Designing a minibinder for EIIAB-Man

The target is EIIAB-Man, a component of the bacterial mannose phosphotransferase system, here from an uncultured Clostridium species.

Target sequence, possibly a single domain: MRCKVLVLTHGNLAEAFVHAVSLIYGEVPQLAFKNMPEQLDIGQYRKELEACVRENEATGILVVTDLLGGTPFLSCMQIIQNNWDKMEVITGCNLPMLLAVVGDIETADIQELKKTAIEAGGGGIVDLKNQLKEVKAG

Starting binder, 70 residues: SSELEKQKAKAKRVLRKEIRDADRQLEEFKKDNPGADKEFIEFFEAVVEEAKDSPRYIIRNYLGDDDDDV

Structure prediction before any mutation:
Amino acid sequence: MRCKVLVLTHGNLAEAFVHAVSLIYGEVPQLAFKNMPEQLDIGQYRKELEACVRENEATGILVVTDLLGGTPFLSCMQIIQNNWDKMEVITGCNLPMLLAVVGDIETADIQELKKTAIEAGGGGIVDLKNQLKEVKAG
Amino acid sequence: SSELEKQKAKAKRVLRKEIRDADRQLEEFKKDNPGADKEFIEFFEAVVEEAKDSPRYIIRNYLGDDDDDV
Repeated sequence: MRCKVLVLTHGNLAEAFVHAVSLIYGEVPQLAFKNMPEQLDIGQYRKELEACVRENEATGILVVTDLLGGTPFLSCMQIIQNNWDKMEVITGCNLPMLLAVVGDIETADIQELKKTAIEAGGGGIVDLKNQLKEVKAG
Repeated sequence: SSELEKQKAKAKRVLRKEIRDADRQLEEFKKDNPGADKEFIEFFEAVVEEAKDSPRYIIRNYLGDDDDDV
């Protein structure tokens, strides 16, 4: 099962994330982005997201956003009620998250990808000094 | 105005739009979904209020809103 992964961010951060992934994995057809420019009409943005969900309803779509409560996330909240079984949404996009998702994208279903993303995104954030304390304390 | 003041004005406009859009999205959702689950509405409300804290802090402390300047 091969779901779509859509990165949604403020500004052009989503494009930068996908570009960074492409430097490692090459082009990944299931990985897409949508930037949010300052001038975007919220109503039109939401309609475009709905269209993307409909285009991918057979396999589902995992949406990865930058900020909990940011405009991309709230637009997803607007539409998820009507797309509950086809759409998953997570926040806090980082490079470890996307790399892990793309690593599994050819074989995992949407629920497996969501779990992988949350685990790898969180696990990719470490405190260097705390790590060193554990080494020293043994 | 100086180039710095133009950039601050633009930044305030961007952040204030984010705040307004958050309120607008919640308001439109409630209007369009009067039968929506109460817990979903409460979560949406909580997320919106939390989301406005960072833009408000940046405006107040870095861009020239005088409420918290020292």

The target's site includes a helical stretch bearing Phe73, Leu74, Met77, Gln78 and Gln81, with His10, Ile42, Arg46 and a loop around Gly69 nearby. The binder meets it with two helices. All structures and outcomes here are computed predictions, untested by experiment. Each step alters the working design, the best binder so far, and is judged against it.

Step 1. Q: Is predicted binding diminished in the Arg24→Phe/Glu28→Asp variant? A: No, it is undiminished. On the binder's first helix, Phe24 rests against target Ile42, which the arginine only grazed. Asp28, though shorter than glutamate, keeps the salt bridge to target Arg46. The extra hydrophobic contact brings no net gain, and the starting binder remains the working design.

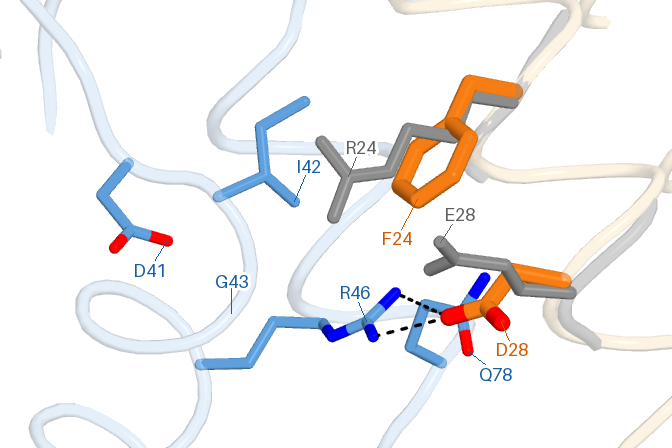
Arg24→Phe/Glu28→Asp near target Ile42 and Arg46, with old side chains gray, new ones orange and target residues blue. These views use one predicted model apiece and draw its polar contacts as dashes; some don't hold up in repeat predictions, and the text doesn't count them.

Step 2. Q: What is the verdict on Lys17→Arg/Phe40→Tyr: tighter, looser or the same? A: Predicted binding is the same. Arg17 hydrogen-bonds to the backbone of target Glu38, which the lysine hardly reached. On the second helix, Tyr40 keeps phenylalanine's contacts with target Met77 and Gln81, trading the one with Ile80 for a hydrogen bond to Met77's backbone. Neither change is kept.

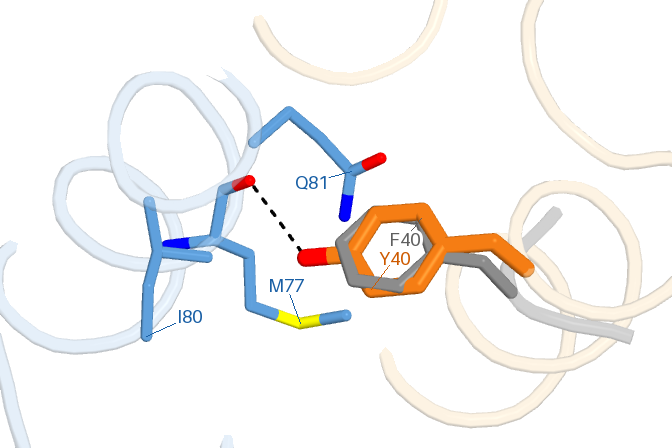
Phe40→Tyr beside target Met77, Ile80 and Gln81.

Step 3. Q: Phe29→Asp/Phe44→Pro: good idea or bad for binding? A: Bad; predicted binding drops sharply, and the binder can no longer be placed reliably. Phe29 lay against target Gln78 and Gln81, and Phe44 against target Leu74 and Met77. Losing both rings probably strips away much of the nonpolar contact, and proline may also disrupt the second helix.

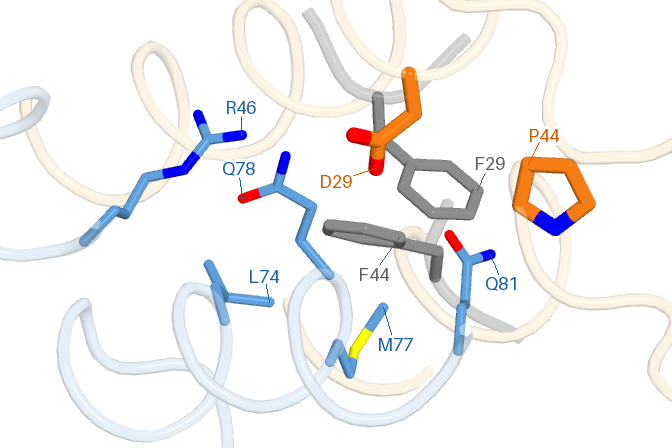
Phe29→Asp/Phe44→Pro with target Leu74, Met77, Gln78 and Gln81.

Step 4. Q: Does Lys10→Glu/Asp21→Asn weaken predicted binding? A: No, it is essentially unchanged. Glu10 gives up lysine's marginal contact with target Glu38, while Asn21 sits against target Ile42 as the aspartate did. Neither original charge seems essential here, and the working design stands.

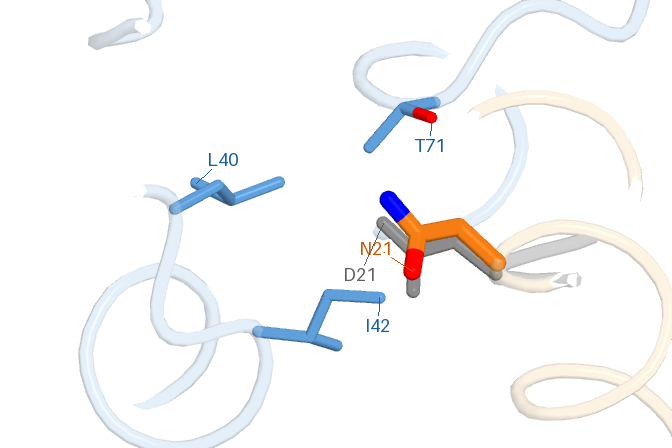
Asp21→Asn near target Leu40, Ile42 and Thr71.

Step 5. Q: Tighter, looser or the same with Phe43→Lys/Phe44→Ser? A: Far looser, by prediction, with no dependable binding geometry. Both binder rings touched target Met77, and Phe44 also reached Leu74. A charged lysine and a small polar serine are likely poor covers for such a greasy surface.

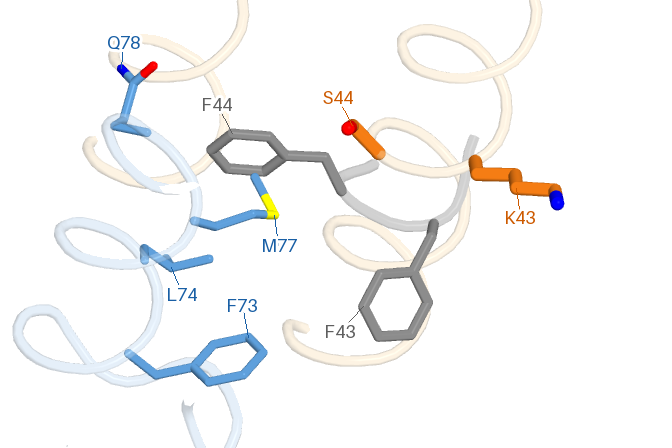
Phe43→Lys/Phe44→Ser facing target Phe73, Leu74 and Met77.

Step 6. Q: Is Gln25→Phe/Phe44→Val a good idea for binding? A: No; expected affinity falls steeply, and the binder's position becomes uncertain. Gln25 nestled among target Ile42, Leu74 and Gln78, hydrogen-bonding to Ser75 and the backbone of Thr71. A ring may be too bulky there, or Val44 too short to cover target Leu74 and Met77.

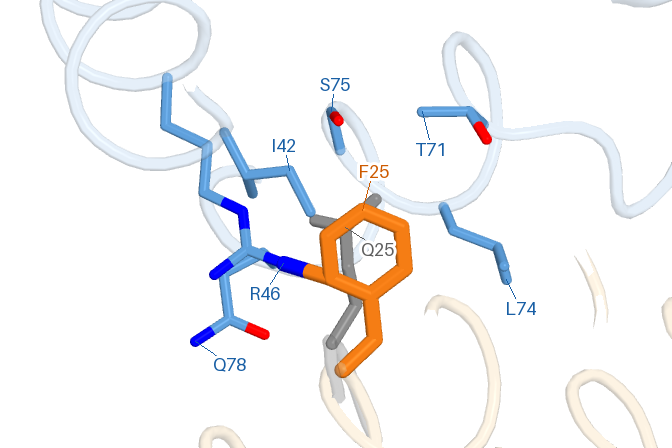
Gln25→Phe amid target Ile42, Thr71, Leu74, Ser75 and Gln78.

Step 7. Q: Is predicted binding diminished by Glu28→Asp/Phe40→Gly? A: Yes, diminished, and no trustworthy complex emerges. Asp28 was tolerated in step 1, so suspicion falls on Gly40. It removes the ring that covered target Met77, Ile80 and Gln81, and may loosen the binder's helix.

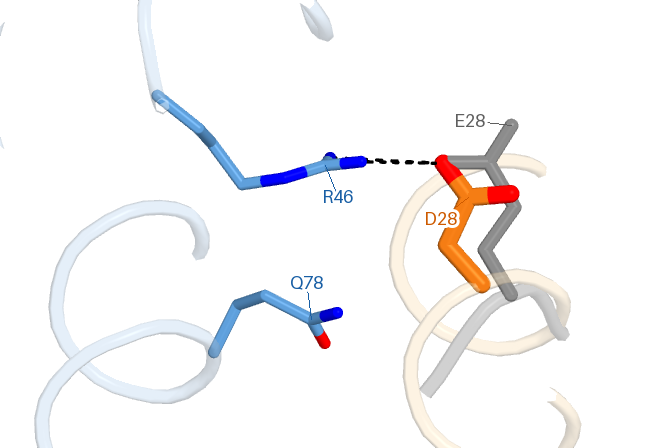
Glu28→Asp near target Arg46 and Gln78.

Step 8. Q: What is the verdict on Gln25→Ile/Ser54→Arg? A: Much tighter in the prediction. Ile25 gives up glutamine's hydrogen bonds but stays against target Leu74 and Gln78, where a compact nonpolar side chain plausibly fits better. Binder Arg24 now meets target Ile42, and binder Glu28 hydrogen-bonds to target Gln78. Arg54, like the serine, makes no lasting target contact, though an indirect contribution is possible. This becomes the working design.

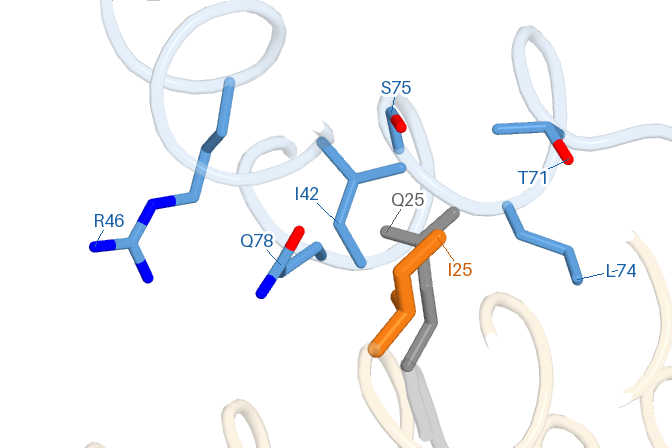
Gln25→Ile amid target Ile42, Thr71, Leu74, Ser75 and Gln78.

Step 9. Q: Asp21→Asn/Ile25→Leu: good idea or bad? A: Bad; modelled binding drops a long way. Asn21 still touches target Ile42, and Leu25 adds Ile42 to isoleucine's contacts with target Leu74 and Gln78, so the contacts do not explain the loss. Since Asn21 was tolerated in step 4, side-chain shape at position 25 is the likelier cause.

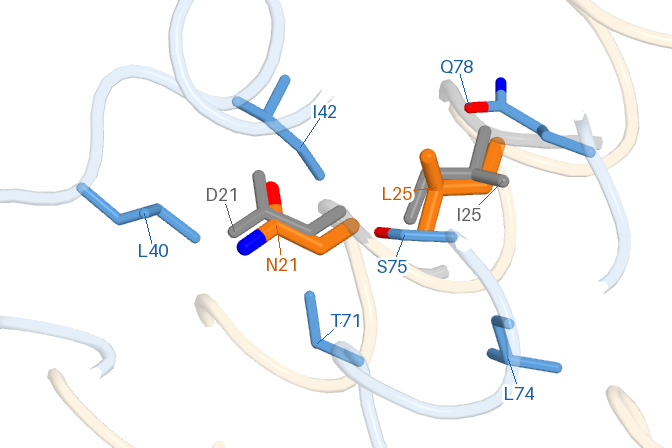
Asp21→Asn/Ile25→Leu near target Ile42, Leu74 and Gln78.

Step 10. Q: Does predicted binding suffer in the Ile25→Gln/Asp32→Asn variant? A: Yes, it is diminished. Gln25 regains its hydrogen bonds to target Ser75 and the Thr71 backbone, but binder Glu28 loses its bond to target Gln78. Position 32 stays clear of the target before and after. With Arg54 still present, this supports a real contribution from Ile25, which stays.

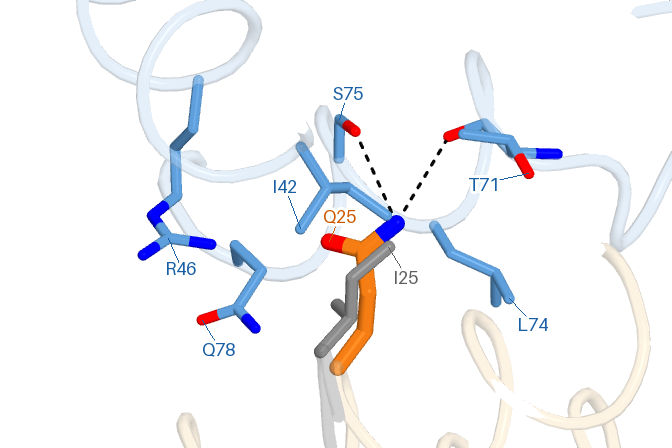
Ile25→Gln beside target Thr71, Leu74, Ser75 and Gln78.

Step 11. Q: Tighter, looser or the same for Arg13→Asn/Phe40→Tyr? A: The same, as computed. Neither residue at position 13 engages the target steadily. Tyr40 again exchanges contact with target Ile80 for a hydrogen bond to the backbone of target Met77. Either ring seems to serve, and the working design keeps Arg13 and Phe40.

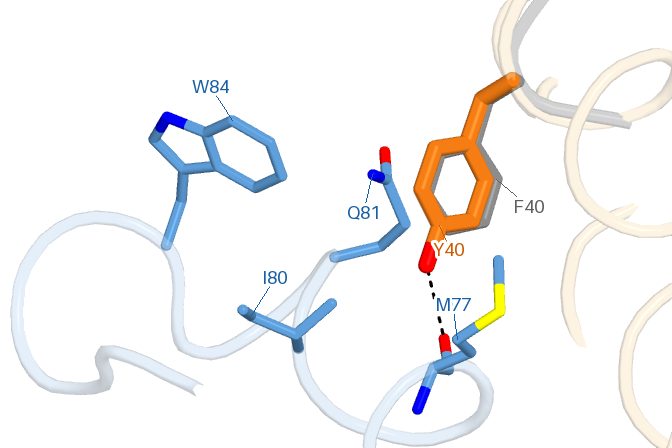
Phe40→Tyr with target Met77, Ile80, Gln81 and Trp84.

Step 12. Q: Is Ala22→Phe/Glu28→Trp a good idea or a bad one? A: Bad; predicted binding drops. Phe22 presses on target Thr71 and Leu74, where alanine only brushed Leu74. Trp28 lies on target Ile42 and Gly43, abandoning glutamate's hydrogen bond to Gln78. Binder Glu18 also loses its hydrogen bond to target His10, so the added bulk may shift the first helix.

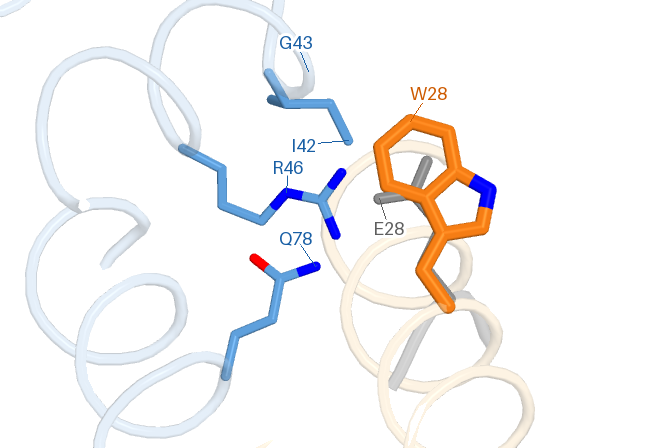
Glu28→Trp near target Ile42, Gly43, Arg46 and Gln78.

Step 13. Q: Is modelled binding diminished by Ala22→Val/Ala51→Lys? A: Yes, diminished. Val22 makes fuller contact with target Leu74, and Lys51 reaches target Gly70 and Leu74, whereas Ala51 sat against Gly69. Binder Glu18 again loses target His10, and binder Val47 leaves target Met77. Larger side chains at these close approaches may push the binder out of position.

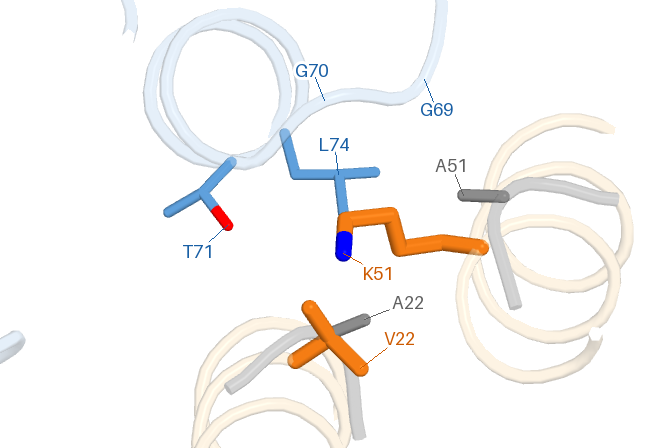
Ala22→Val/Ala51→Lys beside target Gly69, Gly70, Thr71 and Leu74.

Step 14. Q: What is the verdict on Glu28→Lys/Asp32→Leu? A: Expected binding is the same. Lys28 loses glutamate's hydrogen bond to target Gln78 and brings a positive charge near target Arg46. Leu32 leans on Arg46, a contact the aspartate lacked, and binder Asn33 gains a hydrogen bond to target Asn82. Gains and losses may cancel; neither change is kept.

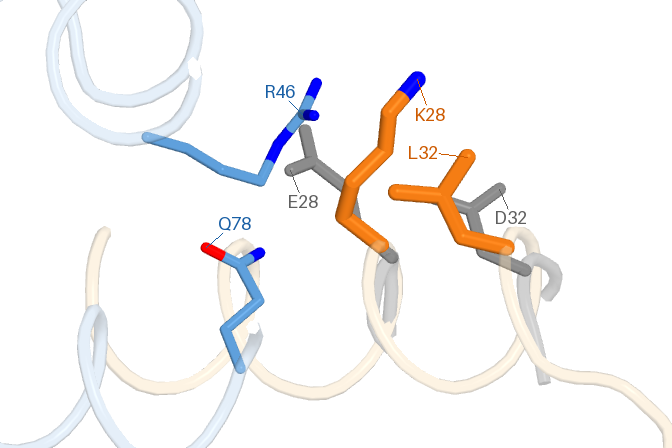
Glu28→Lys/Asp32→Leu near target Arg46 and Gln78.

Step 15. Q: Phe43→Leu/Phe44→Met: good idea or bad? A: Neither, really; predicted binding holds steady. Leu43 still touches target Met77, and Met44 preserves the contacts with target Met77 and Gln78. Set beside step 5, this suggests that these positions need sizeable hydrophobic side chains, aromatic or not. The working design keeps its phenylalanines.

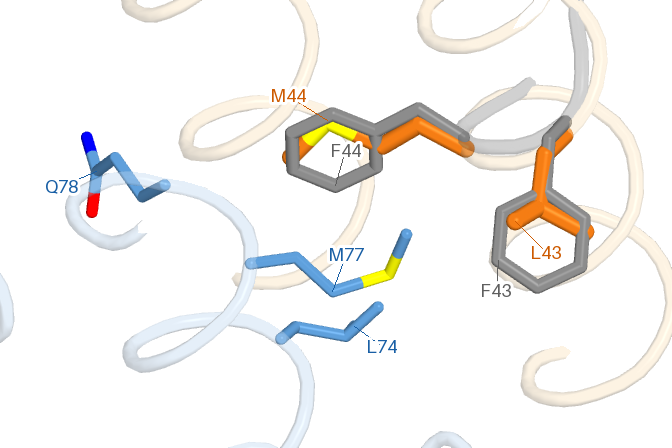
Phe43→Leu/Phe44→Met against target Leu74, Met77 and Gln78.

Step 16. Q: Does Lys17→Asn/Asp21→Met reduce predicted binding? A: Yes, it does. In the working design, Lys17 hydrogen-bonds to the backbone of target Leu40, which the shorter Asn17 fails to reach. Met21 touches Leu40 instead of aspartate's partner, target Ile42. Either lost contact could be responsible.

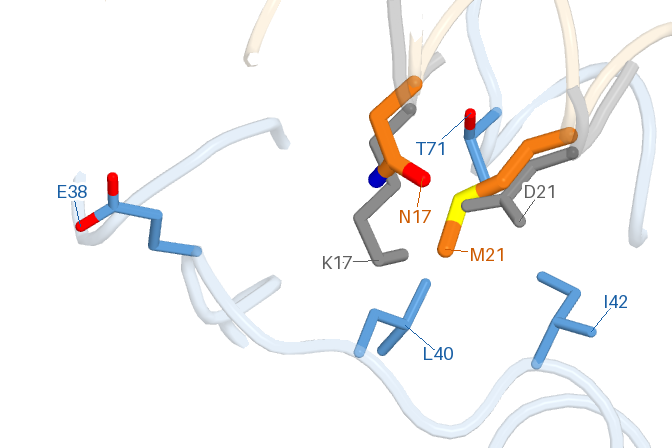
Lys17→Asn/Asp21→Met near target Glu38, Leu40 and Ile42.

Step 17. Q: Tighter, looser or the same with Asp21→Gly/Phe29→His? A: Much looser, according to the prediction. Gly21 nearly loses touch with target Ile42. His29 hydrogen-bonds to the backbone of target Gln78 but drops phenylalanine's contact with Gln81. Binder Lys17 and Arg24 also let go of target Leu40 and Ile42, perhaps because glycine destabilizes the first helix.

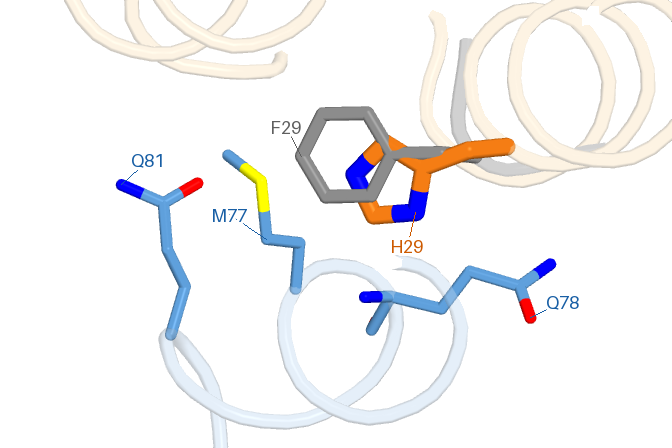
Phe29→His with target Met77, Gln78 and Gln81.

Step 18. Q: Is Glu27→Ala/Ala51→Gly a good idea for binding? A: Yes, predicted affinity rises. Position 27 has no steady target contact either way. Gly51 only skims target Leu68 and Gly69, where alanine rested on Gly69, and binder Glu18 gains a hydrogen bond to target Thr71. Removing the methyl group may let the binder settle closer, or Ala27 may stabilize its helix. Both changes are kept.

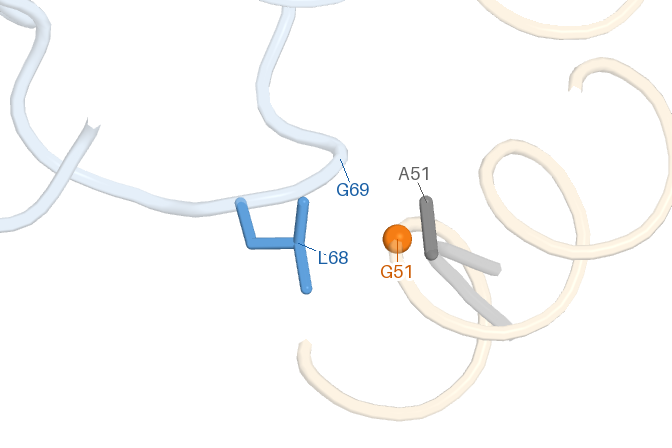
Ala51→Gly beside target Leu68 and Gly69.

The best design overall carries Gln25→Ile/Glu27→Ala/Ala51→Gly/Ser54→Arg and is predicted to bind far better than the start. In its confidently modelled interface, Arg54 now touches target Leu67.

Final sequence: SSELEKQKAKAKRVLRKEIRDADRILAEFKKDNPGADKEFIEFFEAVVEEGKDRPRYIIRNYLGDDDDDV

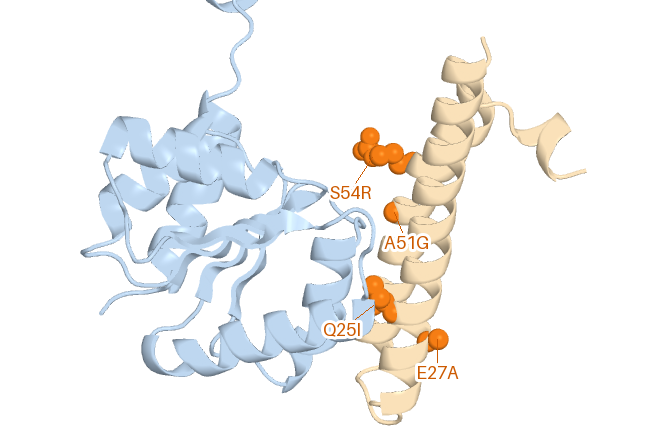
The final complex, with the target pale blue, the binder pale orange and side chains that differ from the start as orange spheres.

What does this target want? The predictions favor a hydrophobic face over its Phe73, Leu74, Met77, Gln78 and Gln81, supplied by binder positions 25, 29, 40, 43, 44, 47 and 48. They favor isoleucine at 25, phenylalanine at 29, an aromatic ring at 40, and large nonpolar side chains at 43 and 44, with valines retained at 47 and 48. Small residues seem best at 22 and 51. At the edge, the favored binder keeps Lys17 bonded to the target's Leu40 backbone, Glu18 to target His10 and Thr71, and Asp21 against target Ile42.

Because changes came in pairs, individual effects are inferred. The predictions nonetheless argue against shrinking the large hydrophobic residues much or making them polar, crowding positions 22 and 51, and placing proline at 44 or glycine at 21 or 40.